# Mutating a nanobody against a PilZ domain-containing protein

A tryptophan set in a β-strand marked the binding site on the target, a PilZ domain-containing protein from Pseudomonadota. Around it lay hydrophobic, polar and charged side chains on neighbouring strands and loops. The binder was a 120-residue nanobody (VHH). All structures and outcomes were computed rather than measured, so even a believable effect on binding remains a prediction.

Target sequence: MVEKRAHQRVHPATGSEVSNVMTEKNIGRVVDISQNGFLLSSRESVKPGMILQLSLRLKELAPKTIELGAECIWSDHQDSGLTFAGFQIIDIGKIDEQLLTTVVQQLAVD

Starting nanobody: EVQLAESGGGLVEPGGSLRLSCAASGRIFSVVLWGWGRQAPGKQRELVATIDIDGDTYYVDSVKGRFTISRDNAKNTVYLQMNSLKPEDTAVYYCNAQRYTWESPRRESWGQGTQVTVSS

In silico complex, binder last:
Amino acid sequence: MVEKRAHQRVHPATGSEVSNVMTEKNIGRVVDISQNGFLLSSRESVKPGMILQLSLRLKELAPKTIELGAECIWSDHQDSGLTFAGFQIIDIGKIDEQLLTTVVQQLAVD
Amino acid sequence: EVQLAESGGGLVEPGGSLRLSCAASGRIFSVVLWGWGRQAPGKQRELVATIDIDGDTYYVDSVKGRFTISRDNAKNTVYLQMNSLKPEDTAVYYCNAQRYTWESPRRESWGQGTQVTVSS
Repeated sequence: MVEKRAHQRVHPATGSEVSNVMTEKNIGRVVDISQNGFLLSSRESVKPGMILQLSLRLKELAPKTIELGAECIWSDHQDSGLTFAGFQIIDIGKIDEQLLTTVVQQLAVD
Repeated sequence: EVQLAESGGGLVEPGGSLRLSCAASGRIFSVVLWGWGRQAPGKQRELVATIDIDGDTYYVDSVKGRFTISRDNAKNTVYLQMNSLKPEDTAVYYCNAQRYTWESPRRESWGQGTQVTVSS
């Protein structure tokens, strides 16, 4: 059995962008992120079970981006028109994973 | 568990103003949306204003232009500035906090409420 530990969640700086790699469309912002998943704020229709290839542009890593595959686990629509959605990271390359680790560690200190 | 404590309610004449405050404590890191709701006698509680962690605001039409929500992150306090008050604004006003994680959808917390009465 693989021992799991809680992954620290951090809040990226305002102005992050999440883009669908296949469509090149910006679908929202990263509200928080950990090594295993992230919370999206979006004006797009995002439904549980969707699997997307995403590019995350965080101010802390500019101009570099993190590419990853993620599955929407839940979504919650607000009266304001925003949708919050939880994404589990299911596919990430070694370099992108190291970038993710770097940003999580950097923001956790702050 | 987020604890919310409202203050600032009272009796005010039509056209008057009040500023409500909500002090937050506890597990506030996961709060991504703060808000104010109200419940008038015989009606369901409704959210009337929200502010997210990026500072973007939303208002229902009945209060748009008259109410302003704001947040002071250093004090963990959310405010509702209510101007041009009308008798229809009479209600108990509740502070609201919505927490999310990537694993779990909305978990809401509400305060105990503060009475606002608008009458001549």

Residues are numbered sequentially along each chain, without an antibody numbering scheme. In the starting model, nanobody CDR3 lay against target W74, with Y100 and W102 making extensive contacts. CDR2 presented aspartates to target R29, and CDR1 reached target R9 and H11. Each trial mutated the best nanobody so far, called the current lead, and was compared with it.

## Trial 1: F29S and E103W

With F29S in CDR1 and E103W in CDR3, predicted binding was stronger, and both mutations were carried forward. E103 had only grazed target I73 and W74, whereas the tryptophan packed against target K4, R5 and R9. An indole ring can lie along such long, positive side chains, which may explain the gain, although it was not tested alone. S29 kept the backbone hydrogen bond to target H11 but lost the phenylalanine's packing there.

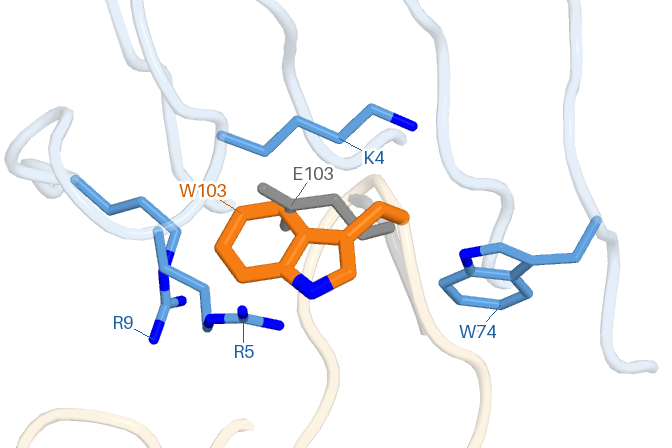
E103W with target K4, R5, R9 and W74, showing the old side chain in gray, the new one in orange and target residues in blue. Dashes in these pictures mark polar contacts in a single prediction; the text counts only contacts that most of the models share.

## Trial 2: T57A and Y58G

The CDR2 mutations T57A and Y58G ranked worse and were dropped. Glycine gave up the tyrosine's packing on target S80, while A57 scarcely reached target R43. Nanobody T50 picked up contacts with S80, but nanobody V32 and D54 stopped packing on target F84 and R29, respectively. The loss may therefore have arisen beyond the mutated positions.

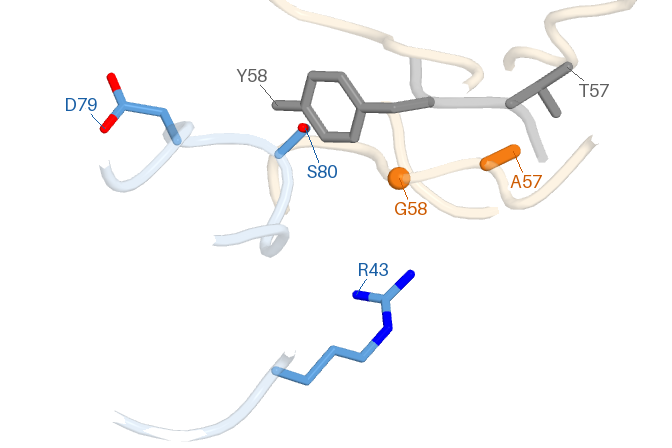
Y58G and T57A with target R43, D79 and S80.

## Trial 3: D56H and S104T

D56H in CDR2 and S104T in CDR3 left predicted binding about the same, and the current lead stood. Histidine lost the salt bridge to target R29, and T104, like the serine, only brushed target W74. That bridge appeared dispensable, perhaps because nanobody D52 and D54 also paired with R29.

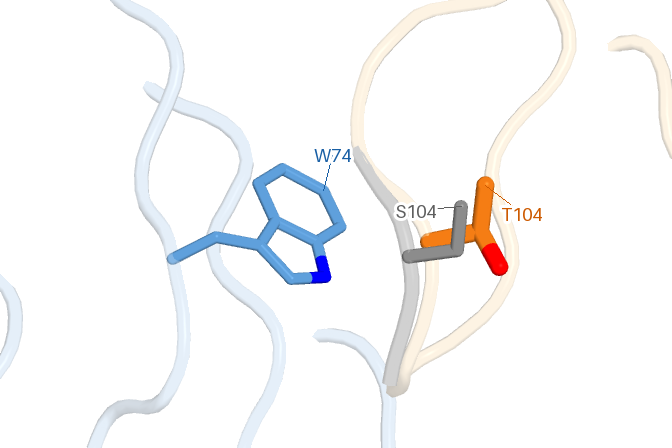
S104T with target W74.

## Trial 4: Y100Q and W103E

The modelled interaction got weaker with Y100Q and W103E in CDR3, so neither was kept. Y100 had packed on target L39, W74, D76 and F84 and hydrogen-bonded to D76 and Q78. Glutamine held part of this but lost L39, Q78 and a backbone bond to target R9. Restoring E103 removed the packing on target K4, R5 and R9. Both aromatic rings may have contributed to the current lead's advantage.

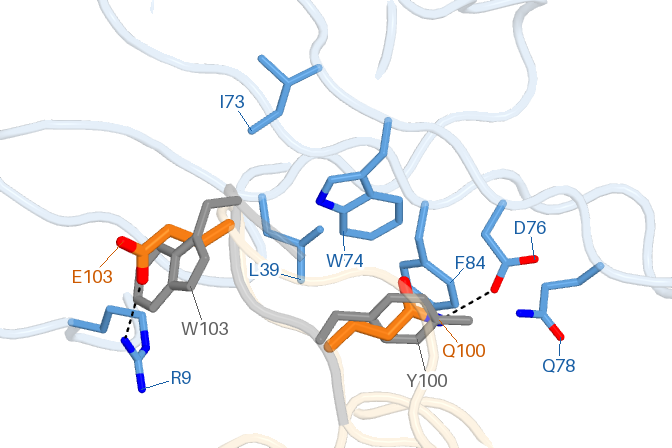
Y100Q and W103E with target R9, L39, W74, D76, Q78 and F84.

## Trial 5: V31G, L33V, D56E and Y58G

V31G and L33V in CDR1, together with D56E and Y58G in CDR2, were predicted to boost binding, and this design became the current lead. V33 packed on target F84, which leucine had hardly reached, and E56 traded a salt bridge with target R29 for packing against it. Both glycines made only faint contact, but nanobody S30 gained a hydrogen bond to target D32, and T50 gained one to target S80.

Smaller side chains may have let the loops settle differently, at the cost of some packing by nanobody V32 and I53. Y58G had also appeared in trial 2, so its own effect remained unclear.

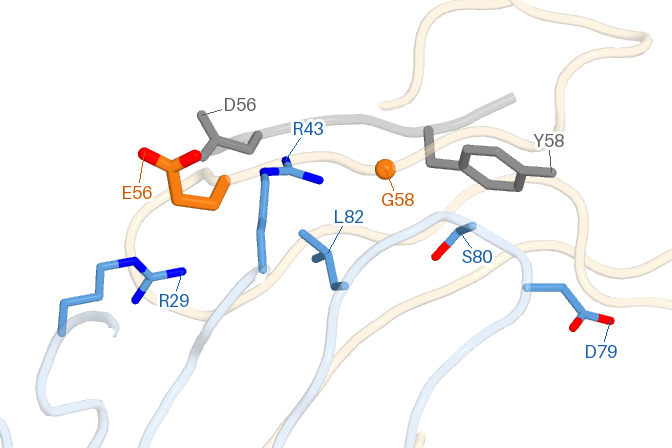
D56E and Y58G with target R29, R43, D79, S80 and L82.

## Trial 6: D54P and Y59F

By the model, a nanobody carrying D54P and Y59F in CDR2 was less likely to bind, and it was set aside. D54 had formed a salt bridge with target R29 and hydrogen bonds to target H11 and T14. Proline replaced these with packing on target V31. F59 preserved a backbone hydrogen bond to target S80, leaving the lost carboxylate as the likelier cause.

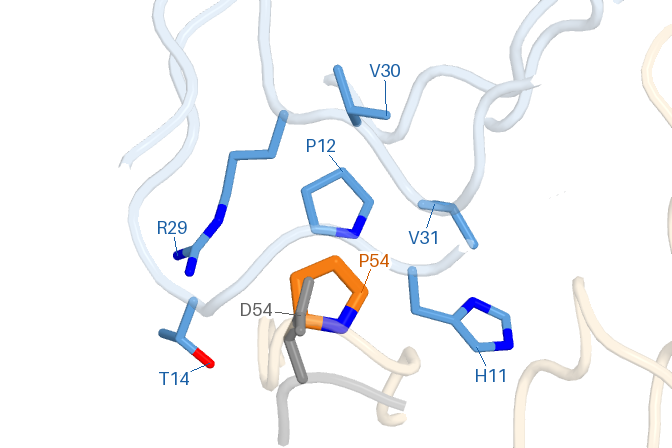
D54P with target H11, T14, R29 and V31.

## Trial 7: V33N and D54F

Combining V33N in CDR1 with D54F in CDR2 ranked far worse, and the current lead was retained. F54 packed on target R29, V31 and S41 but could not supply the aspartate's polar bonds. N33 still lay on target F84, though an amide probably suited that ring less well than valine. The hydrogen bonds from nanobody S30 to target D32 and from T50 to target S80 also disappeared.

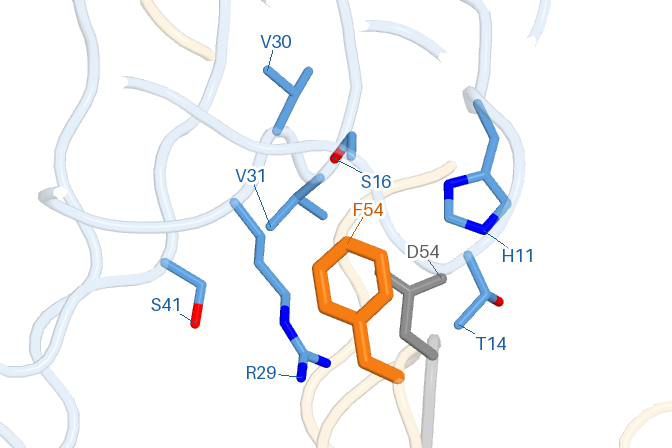
D54F with target H11, T14, R29, V31 and S41.

## Trial 8: D52Y and T57V

Predicted binding was far weaker after D52Y and T57V in CDR2, and both were discarded. D52 had paired with target R29 and packed on target F84, while the T57 backbone had bonded to target R43. The mutant could not be placed reliably on the target, so its contacts offered no explanation. A bulky, neutral ring may have been a poor substitute for the aspartate.

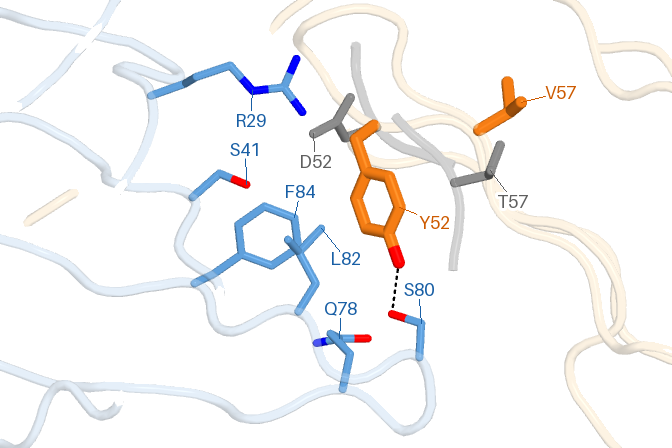
D52Y and T57V with target R29, S41, L82 and F84.

## Trial 9: G31V, I53R, G55D and E56D

G31V in CDR1, with I53R, G55D and E56D in CDR2, was predicted to diminish binding and was not adopted. D56 formed salt bridges with target R29 and R43, and R53 packed on target H11 as isoleucine had. Neither nanobody V31 nor D55 found a steady partner. Nanobody S30 lost its hold on target D32, and D54 lost its bond to H11, which may have outweighed the added salt bridges.

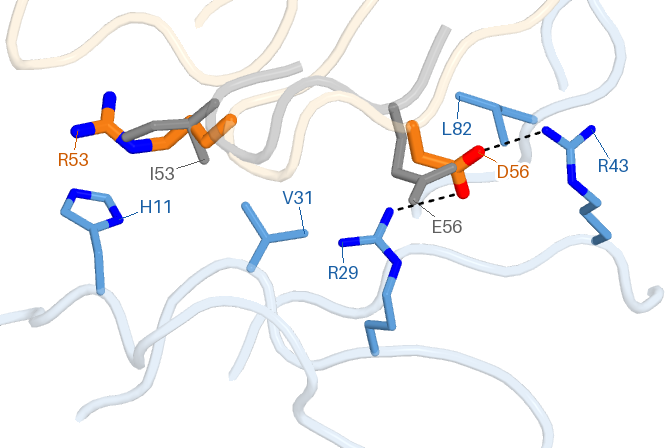
E56D and I53R with target H11, R29, V31 and R43.

## Trial 10: G31W and V33F

The CDR1 pair G31W and V33F made the modelled interaction much weaker and was rejected. F33 packed on target Q78 as well as F84, but W31 made no lasting contact. Nanobody S30 again parted from target D32, and nanobody R99 came near the like-charged target R9. The added bulk probably disturbed the fit of the loop.

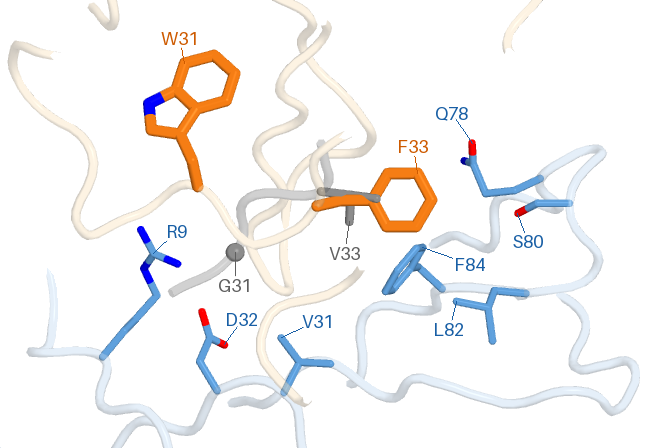
V33F and G31W with target R9, D32, Q78 and F84.

## Trial 11: D54Q and Y100H

D54Q in CDR2 and Y100H in CDR3 ranked worse, leaving the current lead in place. Q54 bonded to the backbone of target P12 and V30 but lost the salt bridge to target R29. H100 kept the packing on target L39, W74 and F84, yet lacked the tyrosine's hydrogen bonds to target D76 and Q78, presumably because it was shorter. Either loss could have accounted for the result.

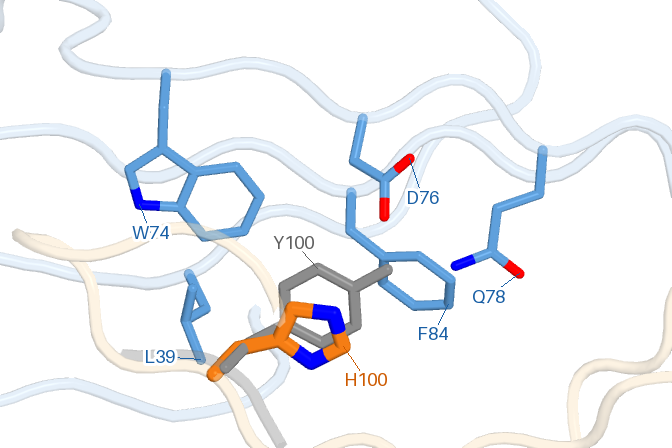
Y100H with target L39, W74, D76, Q78 and F84.

## Trial 12: W34L and Y59M

With W34L in CDR1 and Y59M in CDR2, the nanobody was more likely to bind, by the model, and it became the current lead. Position 34 had no steady target contact before or after, and M59 kept the same backbone hydrogen bond to target S80. The contacts did not explain the improvement.

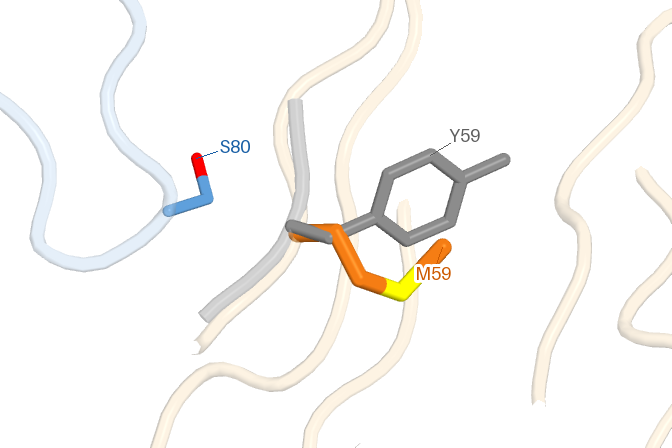
Y59M with target S80.

## Trial 13: D54Y and P105Y

D54Y in CDR2 and P105Y in CDR3 were predicted to diminish binding greatly and went no further. Y54 packed across target H11, T14, R29, V30 and V31 and bonded to the target backbone. Y105 kept the proline's packing on target W74 and added a hydrogen bond to target D76. This broader contact apparently failed to offset the loss of the aspartate's polar bonds, or possibly of the proline's rigidity.

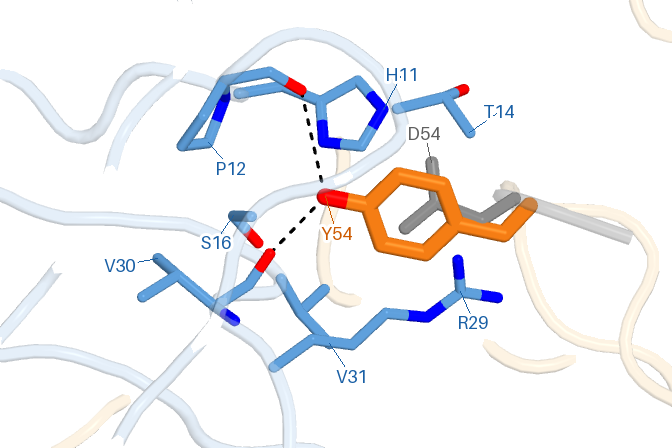
D54Y with target H11, P12, T14, R29, V30 and V31.

## Trial 14: G31N, D52S, D54Y and G58F

The design with G31N in CDR1 and D52S, D54Y and G58F in CDR2 ranked far worse and was abandoned. Replacing both aspartates removed their salt bridges to target R29, a plausible cause. Y54 packed on target R29, V31 and S41, and F58 on target D79 and S80, but S52 made only glancing contact. N31 had no stable partner, and nanobody S30 lost its bond to target D32.

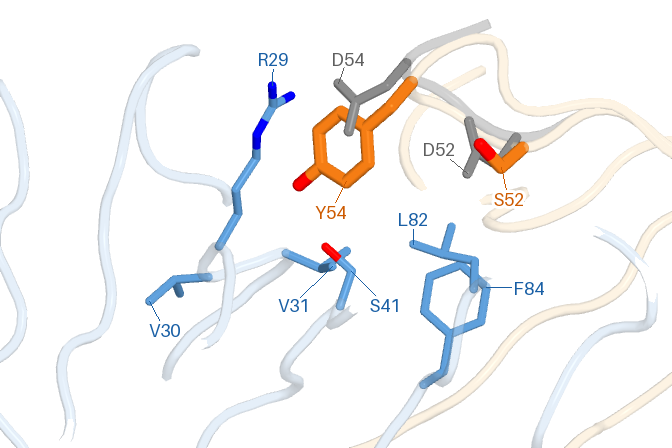
D54Y and D52S with target R29, V31, S41 and F84, with the old binder laid onto the new pose.

## Trial 15: G58A and Q98L

G58A in CDR2 and Q98L in CDR3 gave much weaker predicted binding, and neither was retained. Leucine could not reproduce the hydrogen bond from Q98 to target Q78. A58 packed on target S80 and L82, but nanobody T50 and M59 both lost their hydrogen bonds to S80. Even a methyl group may have held this target loop away, although the two mutations were not separated.

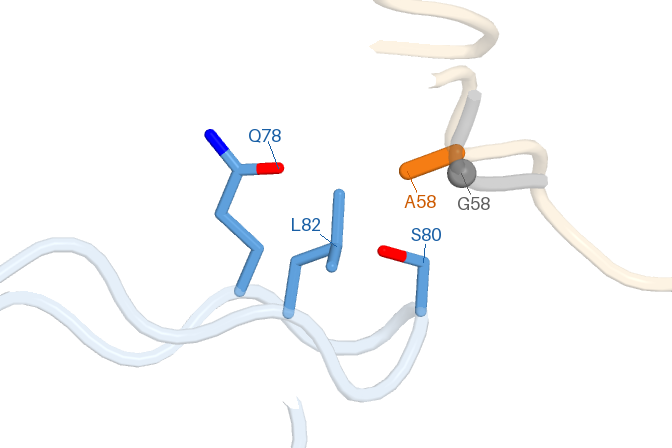
G58A with target Q78, S80 and L82.

## Trial 16: I53L and D54Q

When I53L and D54Q were introduced into CDR2, the modelled interaction became far weaker, and the current lead stayed. L53 lost the isoleucine's packing on target H11. Q54 hydrogen-bonded to target R29 and the V30 backbone, but made neither the salt bridge nor the bonds to target H11 and T14. A neutral amide seemed an incomplete replacement for the carboxylate.

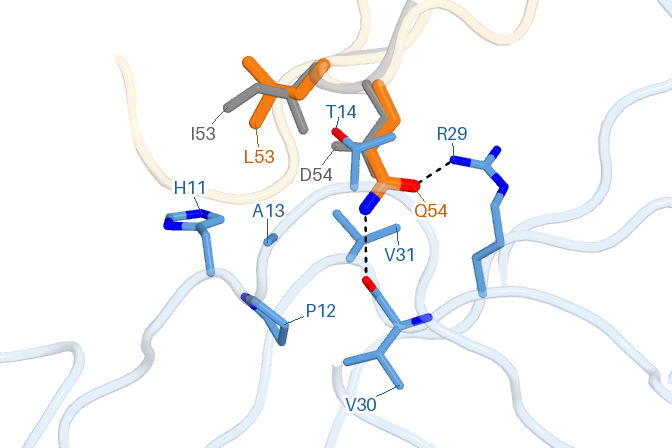
D54Q and I53L with target H11, T14, R29 and V30.

## Trial 17: S29I, E56D, Y100F and W102F

S29I in CDR1, E56D in CDR2, and Y100F and W102F in CDR3 together ranked far worse and were not kept. F100 preserved the tyrosine's packing but, lacking the hydroxyl, lost the bonds to target D76 and Q78. F102 kept the backbone bond to target W74 but lost the hydrogen bond to target N36 and packing on target R5 and I73, reaching G86 and F87 instead. I29 remained peripheral, and D56 formed salt bridges with target R29 and R43. The CDR3 losses were the most plausible explanation.

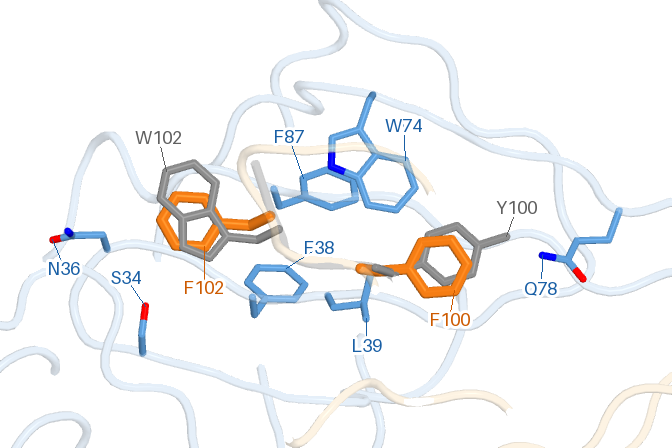
W102F and Y100F with target N36, F38, L39, W74, Q78 and F87.

## The final design

The best design overall came from trial 12 and carried F29S, V31G, L33V, W34L, D56E, Y58G, Y59M and E103W. It ranked far better than the start, and its interface was predicted with confidence.

Final nanobody: EVQLAESGGGLVEPGGSLRLSCAASGRISSGVVLGWGRQAPGKQRELVATIDIDGETGMVDSVKGRFTISRDNAKNTVYLQMNSLKPEDTAVYYCNAQRYTWWSPRRESWGQGTQVTVSS

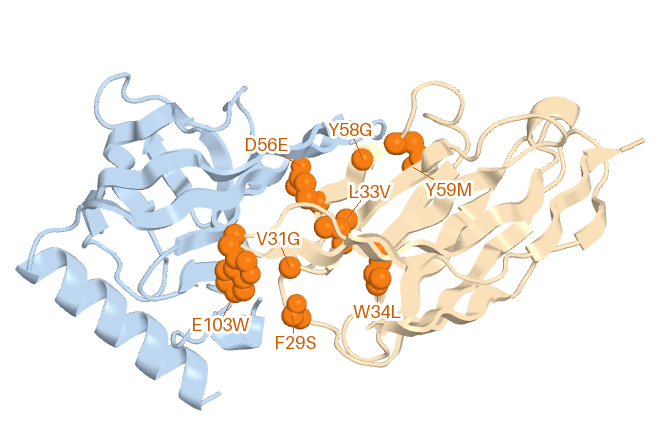
The whole final complex, with the target in pale blue, the binder in pale orange and side chains that differ from the start as orange spheres.

## What the predictions favored

Because mutations were tested in groups, these preferences are inferences. In CDR3, the predictions favored aromatics that could also hydrogen-bond: Y100 across target L39, W74 and F84, bonded to D76 and Q78, and W102 against target N36, G37 and F38. They also favored W103 beside the target's basic N-terminal segment and a polar Q98 facing target Q78.

In CDR2, the favored partners for target R29 were D52 and D54, with I53 against target H11. Every design that replaced D54 ranked worse, whereas position 56 was more tolerant. Glycine at nanobody positions 31 and 58 accompanied hydrogen bonds to target D32 and S80, and a compact V33 suited target F84.

The predictions argued against enlarging those glycines or exchanging the aspartates and polar aromatics for side chains that only pack. Extra packing or salt bridges did not rescue designs that had lost these polar contacts.